# Shaping a minibinder against an SgcJ/EcaC family oxidoreductase

The starting design was an 86-residue minibinder that laid its β-sheet against an SgcJ/EcaC family oxidoreductase from Bacteroidota.

Target sequence: MKKNILLLLFSIAIVLGTYAQDTATIEKQKQEIESLIDQYAQAREKRDTVLLKSILTPDIDQLVSSGEWRDGVQASVQGMLRSSSSNPGDRILTVDKIRFIGSEAAIVDARYEIKNTDGTTRKMWSTFIVIAEAGAWKITAIRNMRPSEYS

Starting binder: MIELPDGSTMSLLKIKEDGVEYWKLIVRYPDKVQFVPIPAKKFEGKSKLEIVKSFKKVYKKYFTDLSEEENKILDELFEELEKRVS

The predicted pose of the binder on its target:
Amino acid sequence: MKKNILLLLFSIAIVLGTYAQDTATIEKQKQEIESLIDQYAQAREKRDTVLLKSILTPDIDQLVSSGEWRDGVQASVQGMLRSSSSNPGDRILTVDKIRFIGSEAAIVDARYEIKNTDGTTRKMWSTFIVIAEAGAWKITAIRNMRPSEYS
Amino acid sequence: MIELPDGSTMSLLKIKEDGVEYWKLIVRYPDKVQFVPIPAKKFEGKSKLEIVKSFKKVYKKYFTDLSEEENKILDELFEELEKRVS
């Protein structure tokens, strides 16, 4: 059973919704992908290697902003542990865009906003490639970027 | 994301839709999913804990037909999320 509730707040329409777990809709897939990216953020925040392994494909590859490649689940896990230890700080991950490529793949563009103790923020970008595999969305590629200064 | 032993989950993340940023709560029960987006501008200057408490109030206001089991799941998910962001 599918229910949507329209809620008007300050002249902005907000859609609340309920759908059955087995519903095959674009909104369901989008929310599954959003939750997947939240799991990734949690795994990084908590250094949860079990969670991280569970959301990656075996053949994942990651290009980080330093130019380093991390190929495979083990390299991704070890790289996450190194990065989380070296770059502490409050991070907010925002999913900016999800673009489907057919029914079983998507490109997710996201940004990290990192709040420094002096109240300033800095931004880092991540692109994720996600695929549907055996009924679950998983991350199969990550591309990290640092914005550059104009010269 | 919070996950309970029965597989129920709660995610709270920022998204952007049509040029507007939202905080979005997504709750997965065994048989259904519910979601609530709220414009992020409403939470300027708020702590993560304040944001979570606001979502709990809004969620319970608008999803009033939950079963007793679903209410138990929801309460546990919010309790764990509140601990996470405290």

Binder strand 2 paired with the backbone of target Val95, and binder strand 4 with target Gly17 and Tyr19. Between these edges, the sheet rested on a target helix bearing Gln31, Glu34, Ser35 and Asp38.

All structures and outcomes here came from computation rather than measurement. Each candidate was compared with the reference, the best design up to that point.

## 1. Serine 11 to histidine, lysine 42 to methionine

This candidate was predicted to engage the target far less strongly than the starting design did. Binder Ser11 had hydrogen-bonded to target Asp38, while binder Lys42 had no stable contact. Histidine may have fitted poorly against the helix, but the candidate could not be placed reliably, leaving the cause open.

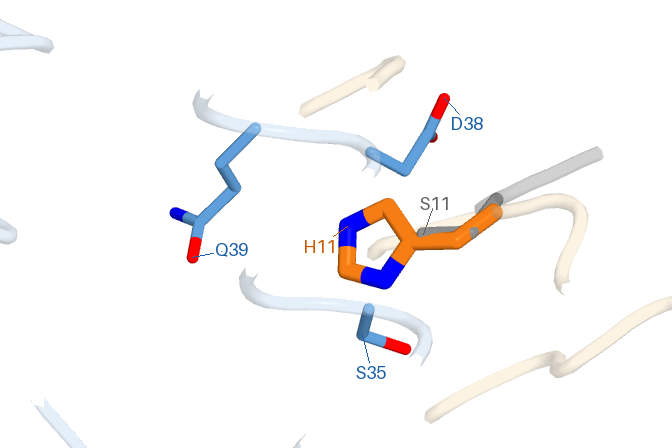
Serine 11 to histidine, laid onto the earlier pose near target Ser35, Asp38 and Gln39, with the old side chain gray, the new one orange and target residues blue. Dashes in these pictures mark polar contacts in a single prediction; a bond that most other predictions lack is treated as absent in the text.

## 2. Aspartate 31 to serine, valine 33 to tryptophan

Predicted engagement of the target intensified. Binder Asp31 and Val33 had made backbone hydrogen bonds to target Gln21 and Tyr19, respectively. The serine held no lasting contact, but the tryptophan lay against target Lys28, Gln31 and Glu32. Its broad ring may have helped by covering the helix, although neither change was tested alone. Both were carried forward.

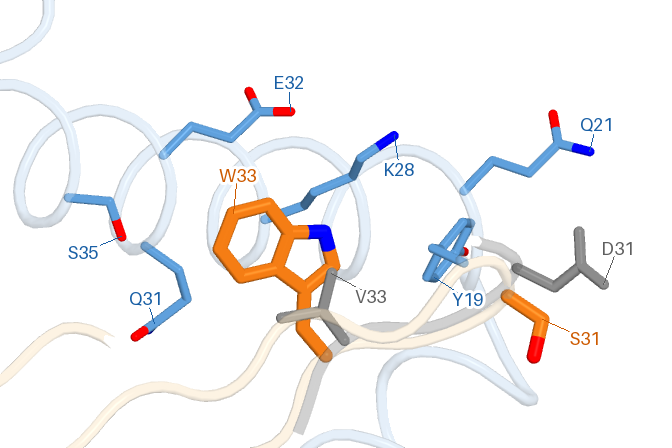
Aspartate 31 to serine and valine 33 to tryptophan, with target Tyr19, Gln21, Lys28, Gln31 and Glu32.

## 3. Leucine 12 to phenylalanine, lysine 42 to valine, serine 54 to phenylalanine

The modelled interaction suffered greatly. Before and after, binder position 12 only grazed target Asp38, and binder positions 42 and 54 had no regular partner. The binder adopted a different pose, which these contacts did not explain.

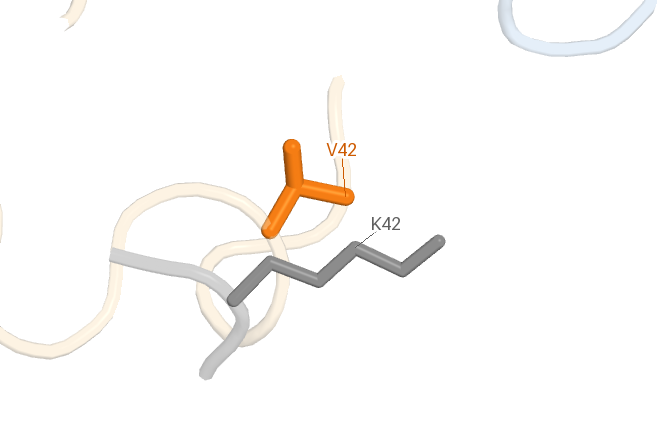
Lysine 42 to valine, with the old binder laid onto the new pose and no target residue near enough to draw.

## 4. Leucine 12 to phenylalanine, proline 37 to lysine

These changes were predicted to improve binding. Binder position 12 went from brushing target Asp38 to hydrogen-bonding with it through the backbone. Binder Pro37 had no stable contact in the reference, whereas lysine rested on target Val15 and paired with its backbone. Proline lacks an amide hydrogen, so replacing it plausibly extended the strand pairing. Both changes entered the reference.

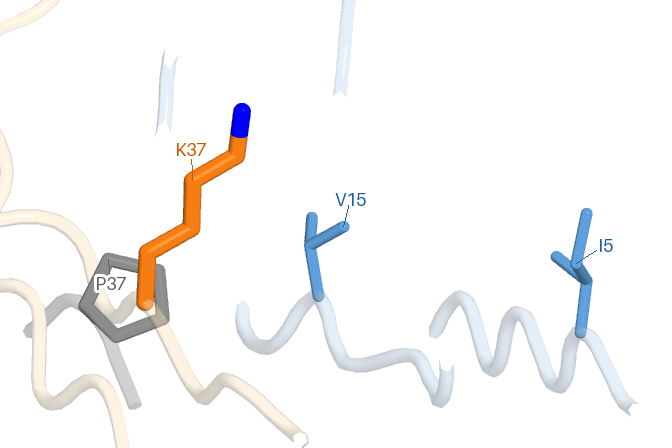
Proline 37 to lysine, with target Ile5 and Val15.

## 5. Glutamate 21 to alanine, lysine 24 to threonine

With these changes, the interaction was predicted to be disfavoured. Binder Glu21 had formed a salt bridge with target Arg111, and binder Lys24 another with target Glu34, plus a hydrogen bond to target Gln31. The short, neutral replacements kept none of these, a likely reason for the decline. The pose also shifted, breaking the reference's backbone bonds to target Tyr19 and Gln21.

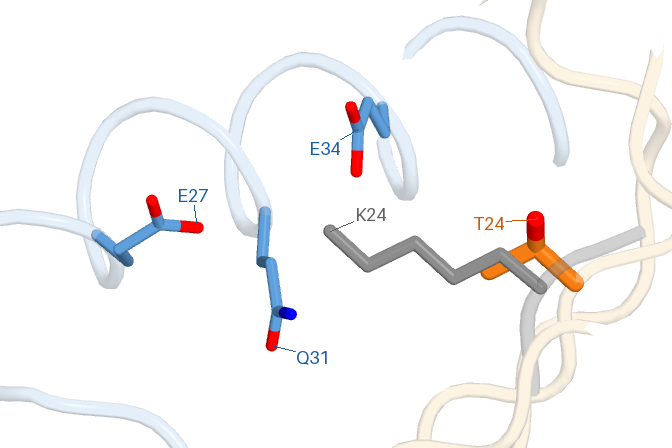
Lysine 24 to threonine, with target Glu27, Gln31 and Glu34.

## 6. Lysine 14 to glutamine, isoleucine 15 to tryptophan

Computed affinity was far lower than the reference's. Binder Lys14 had lain across target Ile92 and Thr94 and paired with target Val95, while binder Ile15 touched target Glu34. No dependable pose emerged. Tryptophan may have been too bulky for this junction of strand and helix.

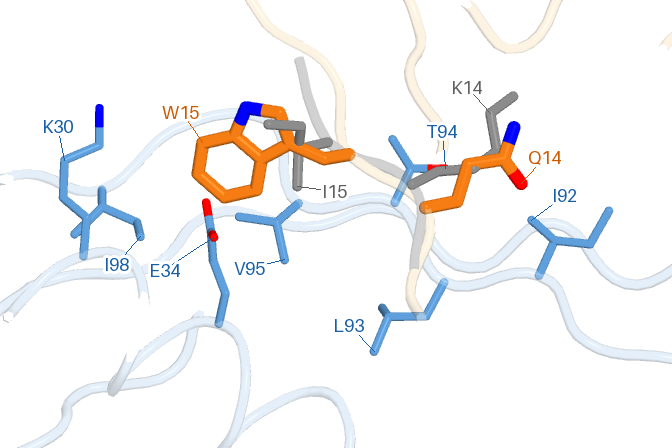
Lysine 14 to glutamine and isoleucine 15 to tryptophan, with target residues including Glu34, Ile92, Thr94 and Val95.

## 7. Glutamate 21 to tryptophan, lysine 42 to leucine

This candidate engaged the target far less strongly in the prediction. Binder Trp21 covered target Thr94, Asp96 and Arg111, but the salt bridge to that arginine was gone. Binder position 42 still only skimmed target Ala13. Added packing may have been a poor substitute for the charge pair, though the leucine could also have contributed.

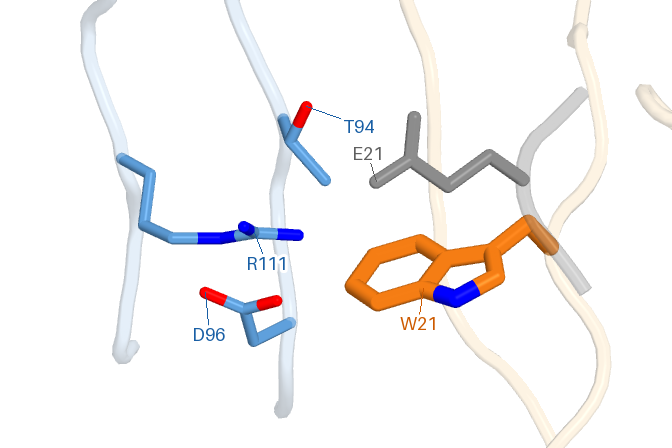
Glutamate 21 to tryptophan, with target Thr94, Asp96 and Arg111.

## 8. Glutamate 17 to lysine, lysine 42 to valine

Predicted engagement waned sharply. Binder Glu17 had sat near the like-charged target Glu34, and binder Lys42 had just reached target Ala13. Reversing the glutamate's charge might have eased repulsion, yet the candidate found no reliable placement. The earlier contacts offered little explanation.

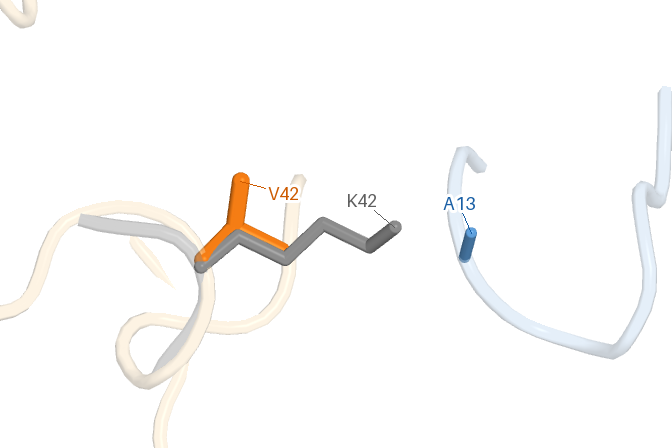
Lysine 42 to valine, laid onto the earlier pose beside target Ala13.

## 9. Lysine 24 to serine, glutamine 34 to histidine, lysine 37 to methionine

The computed interaction suffered severely, and the pose became uncertain. Binder Lys24 had bonded to target Gln31 and Glu34, binder Gln34 to target Thr18, and binder Lys37 to the backbone of target Val15. As in candidate 5, losing the positive charge facing target Glu34 was a plausible but unisolated cause.

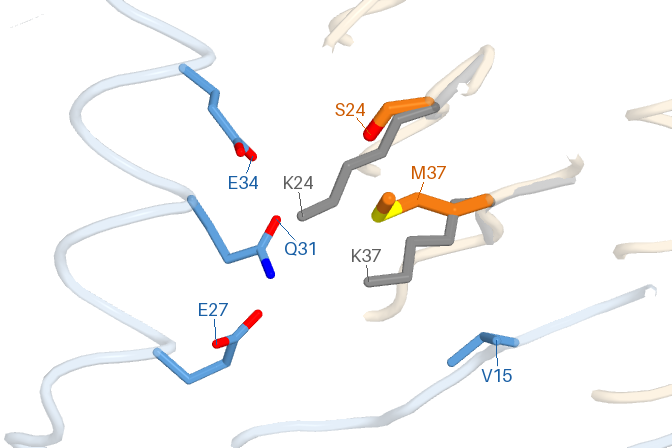
Lysine 24 to serine and lysine 37 to methionine, laid onto the earlier pose with target Val15, Glu27, Gln31 and Glu34.

## 10. Leucine 13 to alanine, arginine 28 to lysine

These changes were predicted to impair binding greatly, and gave no trustworthy pose. Binder Leu13 had spanned target Glu34 and Asp38, one helical turn apart, while binder Arg28 only brushed target Gln21. Alanine's methyl group was probably too small to supply the same packing.

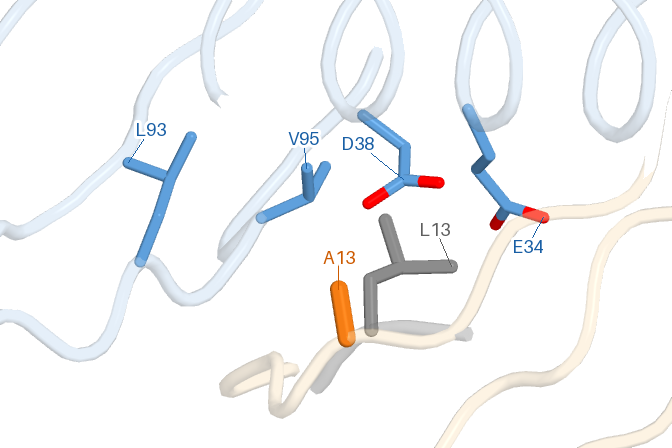
Leucine 13 to alanine, laid onto the earlier pose with target Glu34, Asp38, Leu93 and Val95.

## 11. Phenylalanine 12 to arginine, arginine 28 to lysine

Here the modelled interaction was disfavoured. Binder position 12 lost its backbone hydrogen bond to target Asp38, and binder position 28 its faint contact with target Gln21. The pose shifted and binder Ile15 left target Glu34, so the cost may have come from reseating the sheet.

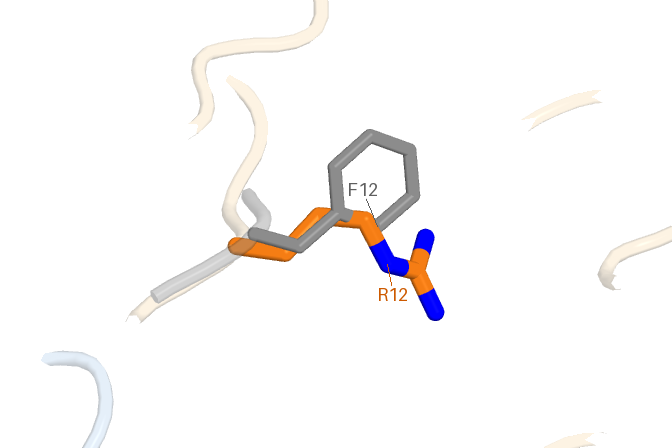
Phenylalanine 12 to arginine, with no target residue close enough to draw.

## 12. Lysine 14 to glutamate, tyrosine 62 to lysine

Expected affinity was much lower, with no credible pose. Binder Lys14 had covered target Ile92 and Thr94, and binder Tyr62 had nestled against target Leu8, Phe10 and Leu16. A charged lysine probably suited that hydrophobic patch poorly, although the accompanying charge reversal may also have mattered.

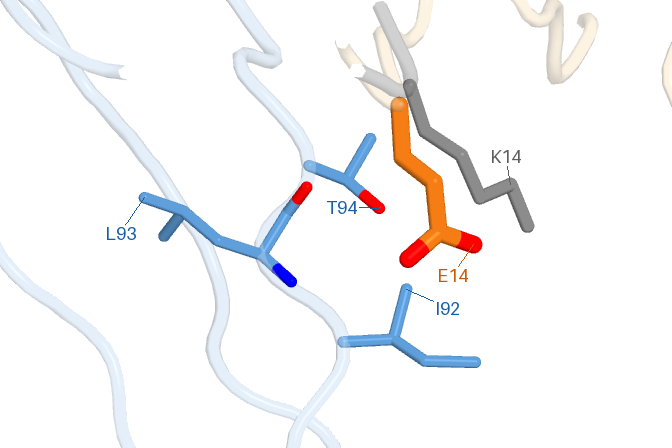
Lysine 14 to glutamate, laid onto the earlier pose with target Ile92, Leu93 and Thr94.

## 13. Isoleucine 15 to leucine, isoleucine 26 to serine

This candidate was predicted to engage the target about as strongly as the reference did. Binder Leu15 kept the contact with target Glu34 and also reached target Val95. Binder Ser26 stayed against target Gln31 and added a hydrogen bond, perhaps offsetting its smaller surface. Neither change was kept.

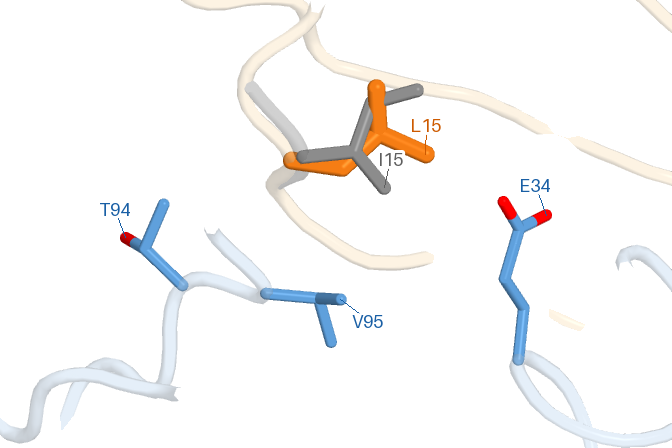
Isoleucine 15 to leucine, with target Glu34, Thr94 and Val95.

## 14. Tryptophan 33 to phenylalanine, isoleucine 38 to tryptophan, proline 39 to tryptophan

Modelled engagement waned. Binder Trp33 had touched target Tyr19, Lys28 and Gln31, while binder Ile38 and Pro39 rested on target Ile14 and Ala13. In a different pose, binder Phe33 had no firm contact, binder Trp38 met target Gln31 and Ser35, and binder Trp39 scarcely reached target Ala13. Two adjacent large rings may have disrupted the strand's fit.

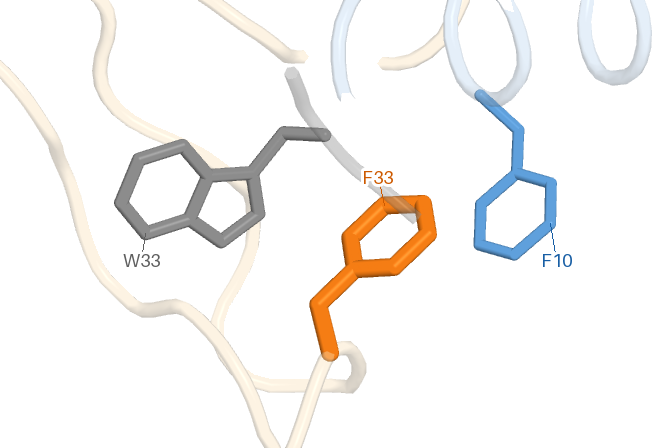
Tryptophan 33 to phenylalanine near target Phe10, with the old binder laid onto the new pose.

## 15. Serine 11 to tyrosine, arginine 28 to glutamate

The predicted interaction suffered heavily. At binder position 11, tyrosine traded serine's hydrogen bond with target Ser35 for one with target Gln39, while binder position 28 remained peripheral. Binder Met1 and Arg84 lost contacts with target Gln42. The ring may have displaced these neighbours, or the added negative charge may have suited the acidic helix face poorly.

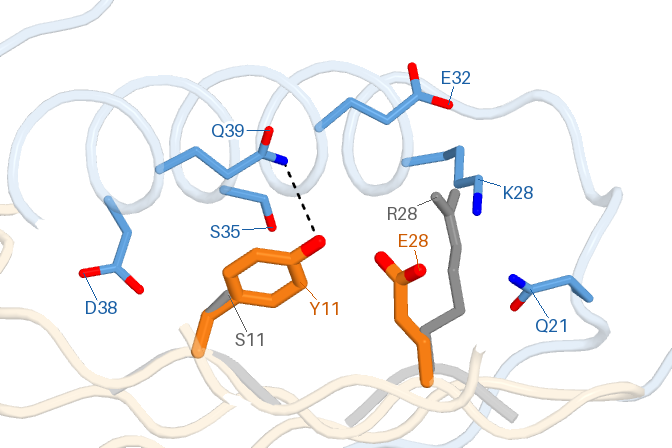
Serine 11 to tyrosine and arginine 28 to glutamate, with target residues including Gln21, Ser35, Asp38 and Gln39.

## 16. Lysine 32 to valine, arginine 84 to lysine

These changes were computed to impair binding severely. Binder Lys32 had leaned on target Thr18, and binder Arg84 had hydrogen-bonded to target Gln42. Both replacements had less reach, but without a reliable pose the cause remained unclear.

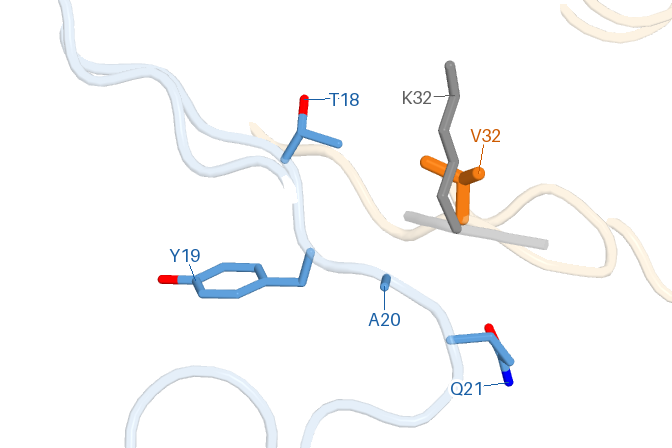
Lysine 32 to valine, laid onto the earlier pose with target Thr18, Tyr19, Ala20 and Gln21.

## 17. Arginine 28 to isoleucine, tyrosine 29 to leucine, tryptophan 33 to valine

With these changes, the interaction was predicted to be favoured. Binder position 28 stayed marginal, but binder Leu29 made a backbone hydrogen bond to target Gln21, which the tyrosine had only grazed. Binder Val33 kept the pairing with target Tyr19 and the packing against target Lys28 and Gln31, so these did not require tryptophan. The β-branched isoleucine and valine may have steadied the sheet. All three changes were kept.

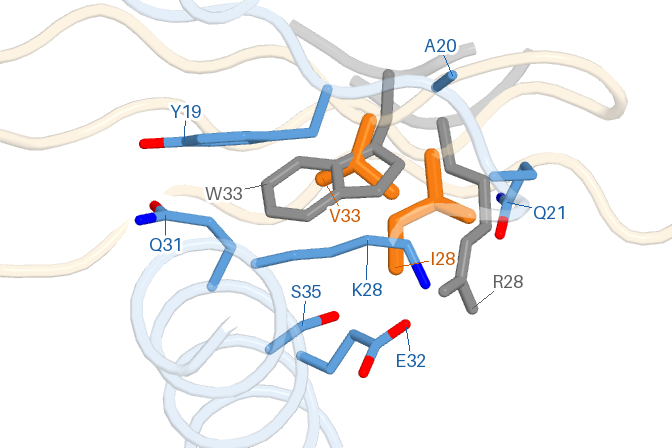
Arginine 28 to isoleucine and tryptophan 33 to valine, with target residues including Tyr19, Gln21, Lys28, Gln31 and Ser35.

## The final design and what the predictions favoured

Candidate 17 was the best overall, with a confidently modelled interface and far better predicted binding than the start. It carried Phe12, Ile28, Leu29, Ser31 and Lys37, with position 33 back at valine.

Final binder: MIELPDGSTMSFLKIKEDGVEYWKLIVILPSKVQFVKIPAKKFEGKSKLEIVKSFKKVYKKYFTDLSEEENKILDELFEELEKRVS

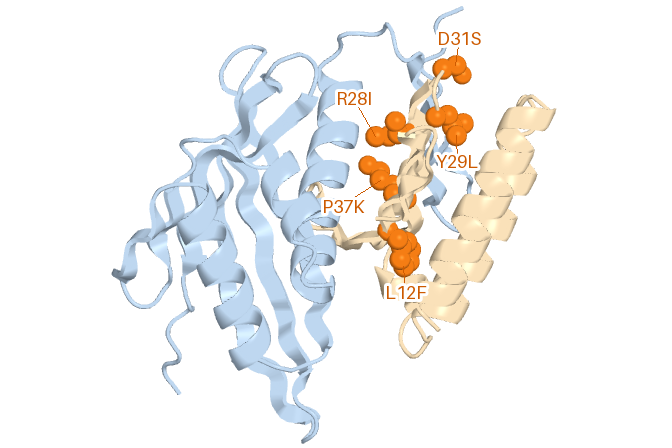
The final complex, with the target pale blue, the binder pale orange and side chains that differ from the start as orange spheres.

The predictions favoured backbone pairing along both edges of the sheet. Binder Lys14 and Lys16 paired with target Val95, while binder positions 31, 33, 35 and 37 paired with target Gln21, Tyr19, Gly17 and Val15. Strand-compatible residues, rather than proline at binder position 37, appeared to suit this pairing. Aromatic binder residues Phe35, Tyr62 and Phe63 covered the hydrophobic stretch around target Leu16.

Against the target helix, the favoured binder had a small polar residue at 11, aliphatic side chains at 13 and 15, and a lysine at 24 facing target Glu34. Binder Glu21 supplied another charge pair, with target Arg111. Binder position 26 accepted serine, at least alongside leucine at 15.

The predictions argued against removing those charge pairs, trimming binder Leu13, placing a charge at binder position 62, or putting large rings at binder positions 11, 15, 38 and 39. Every candidate that replaced binder Lys42 also fared far worse, despite its minimal contact. Because changes always came in groups, these preferences for single positions remained inferences.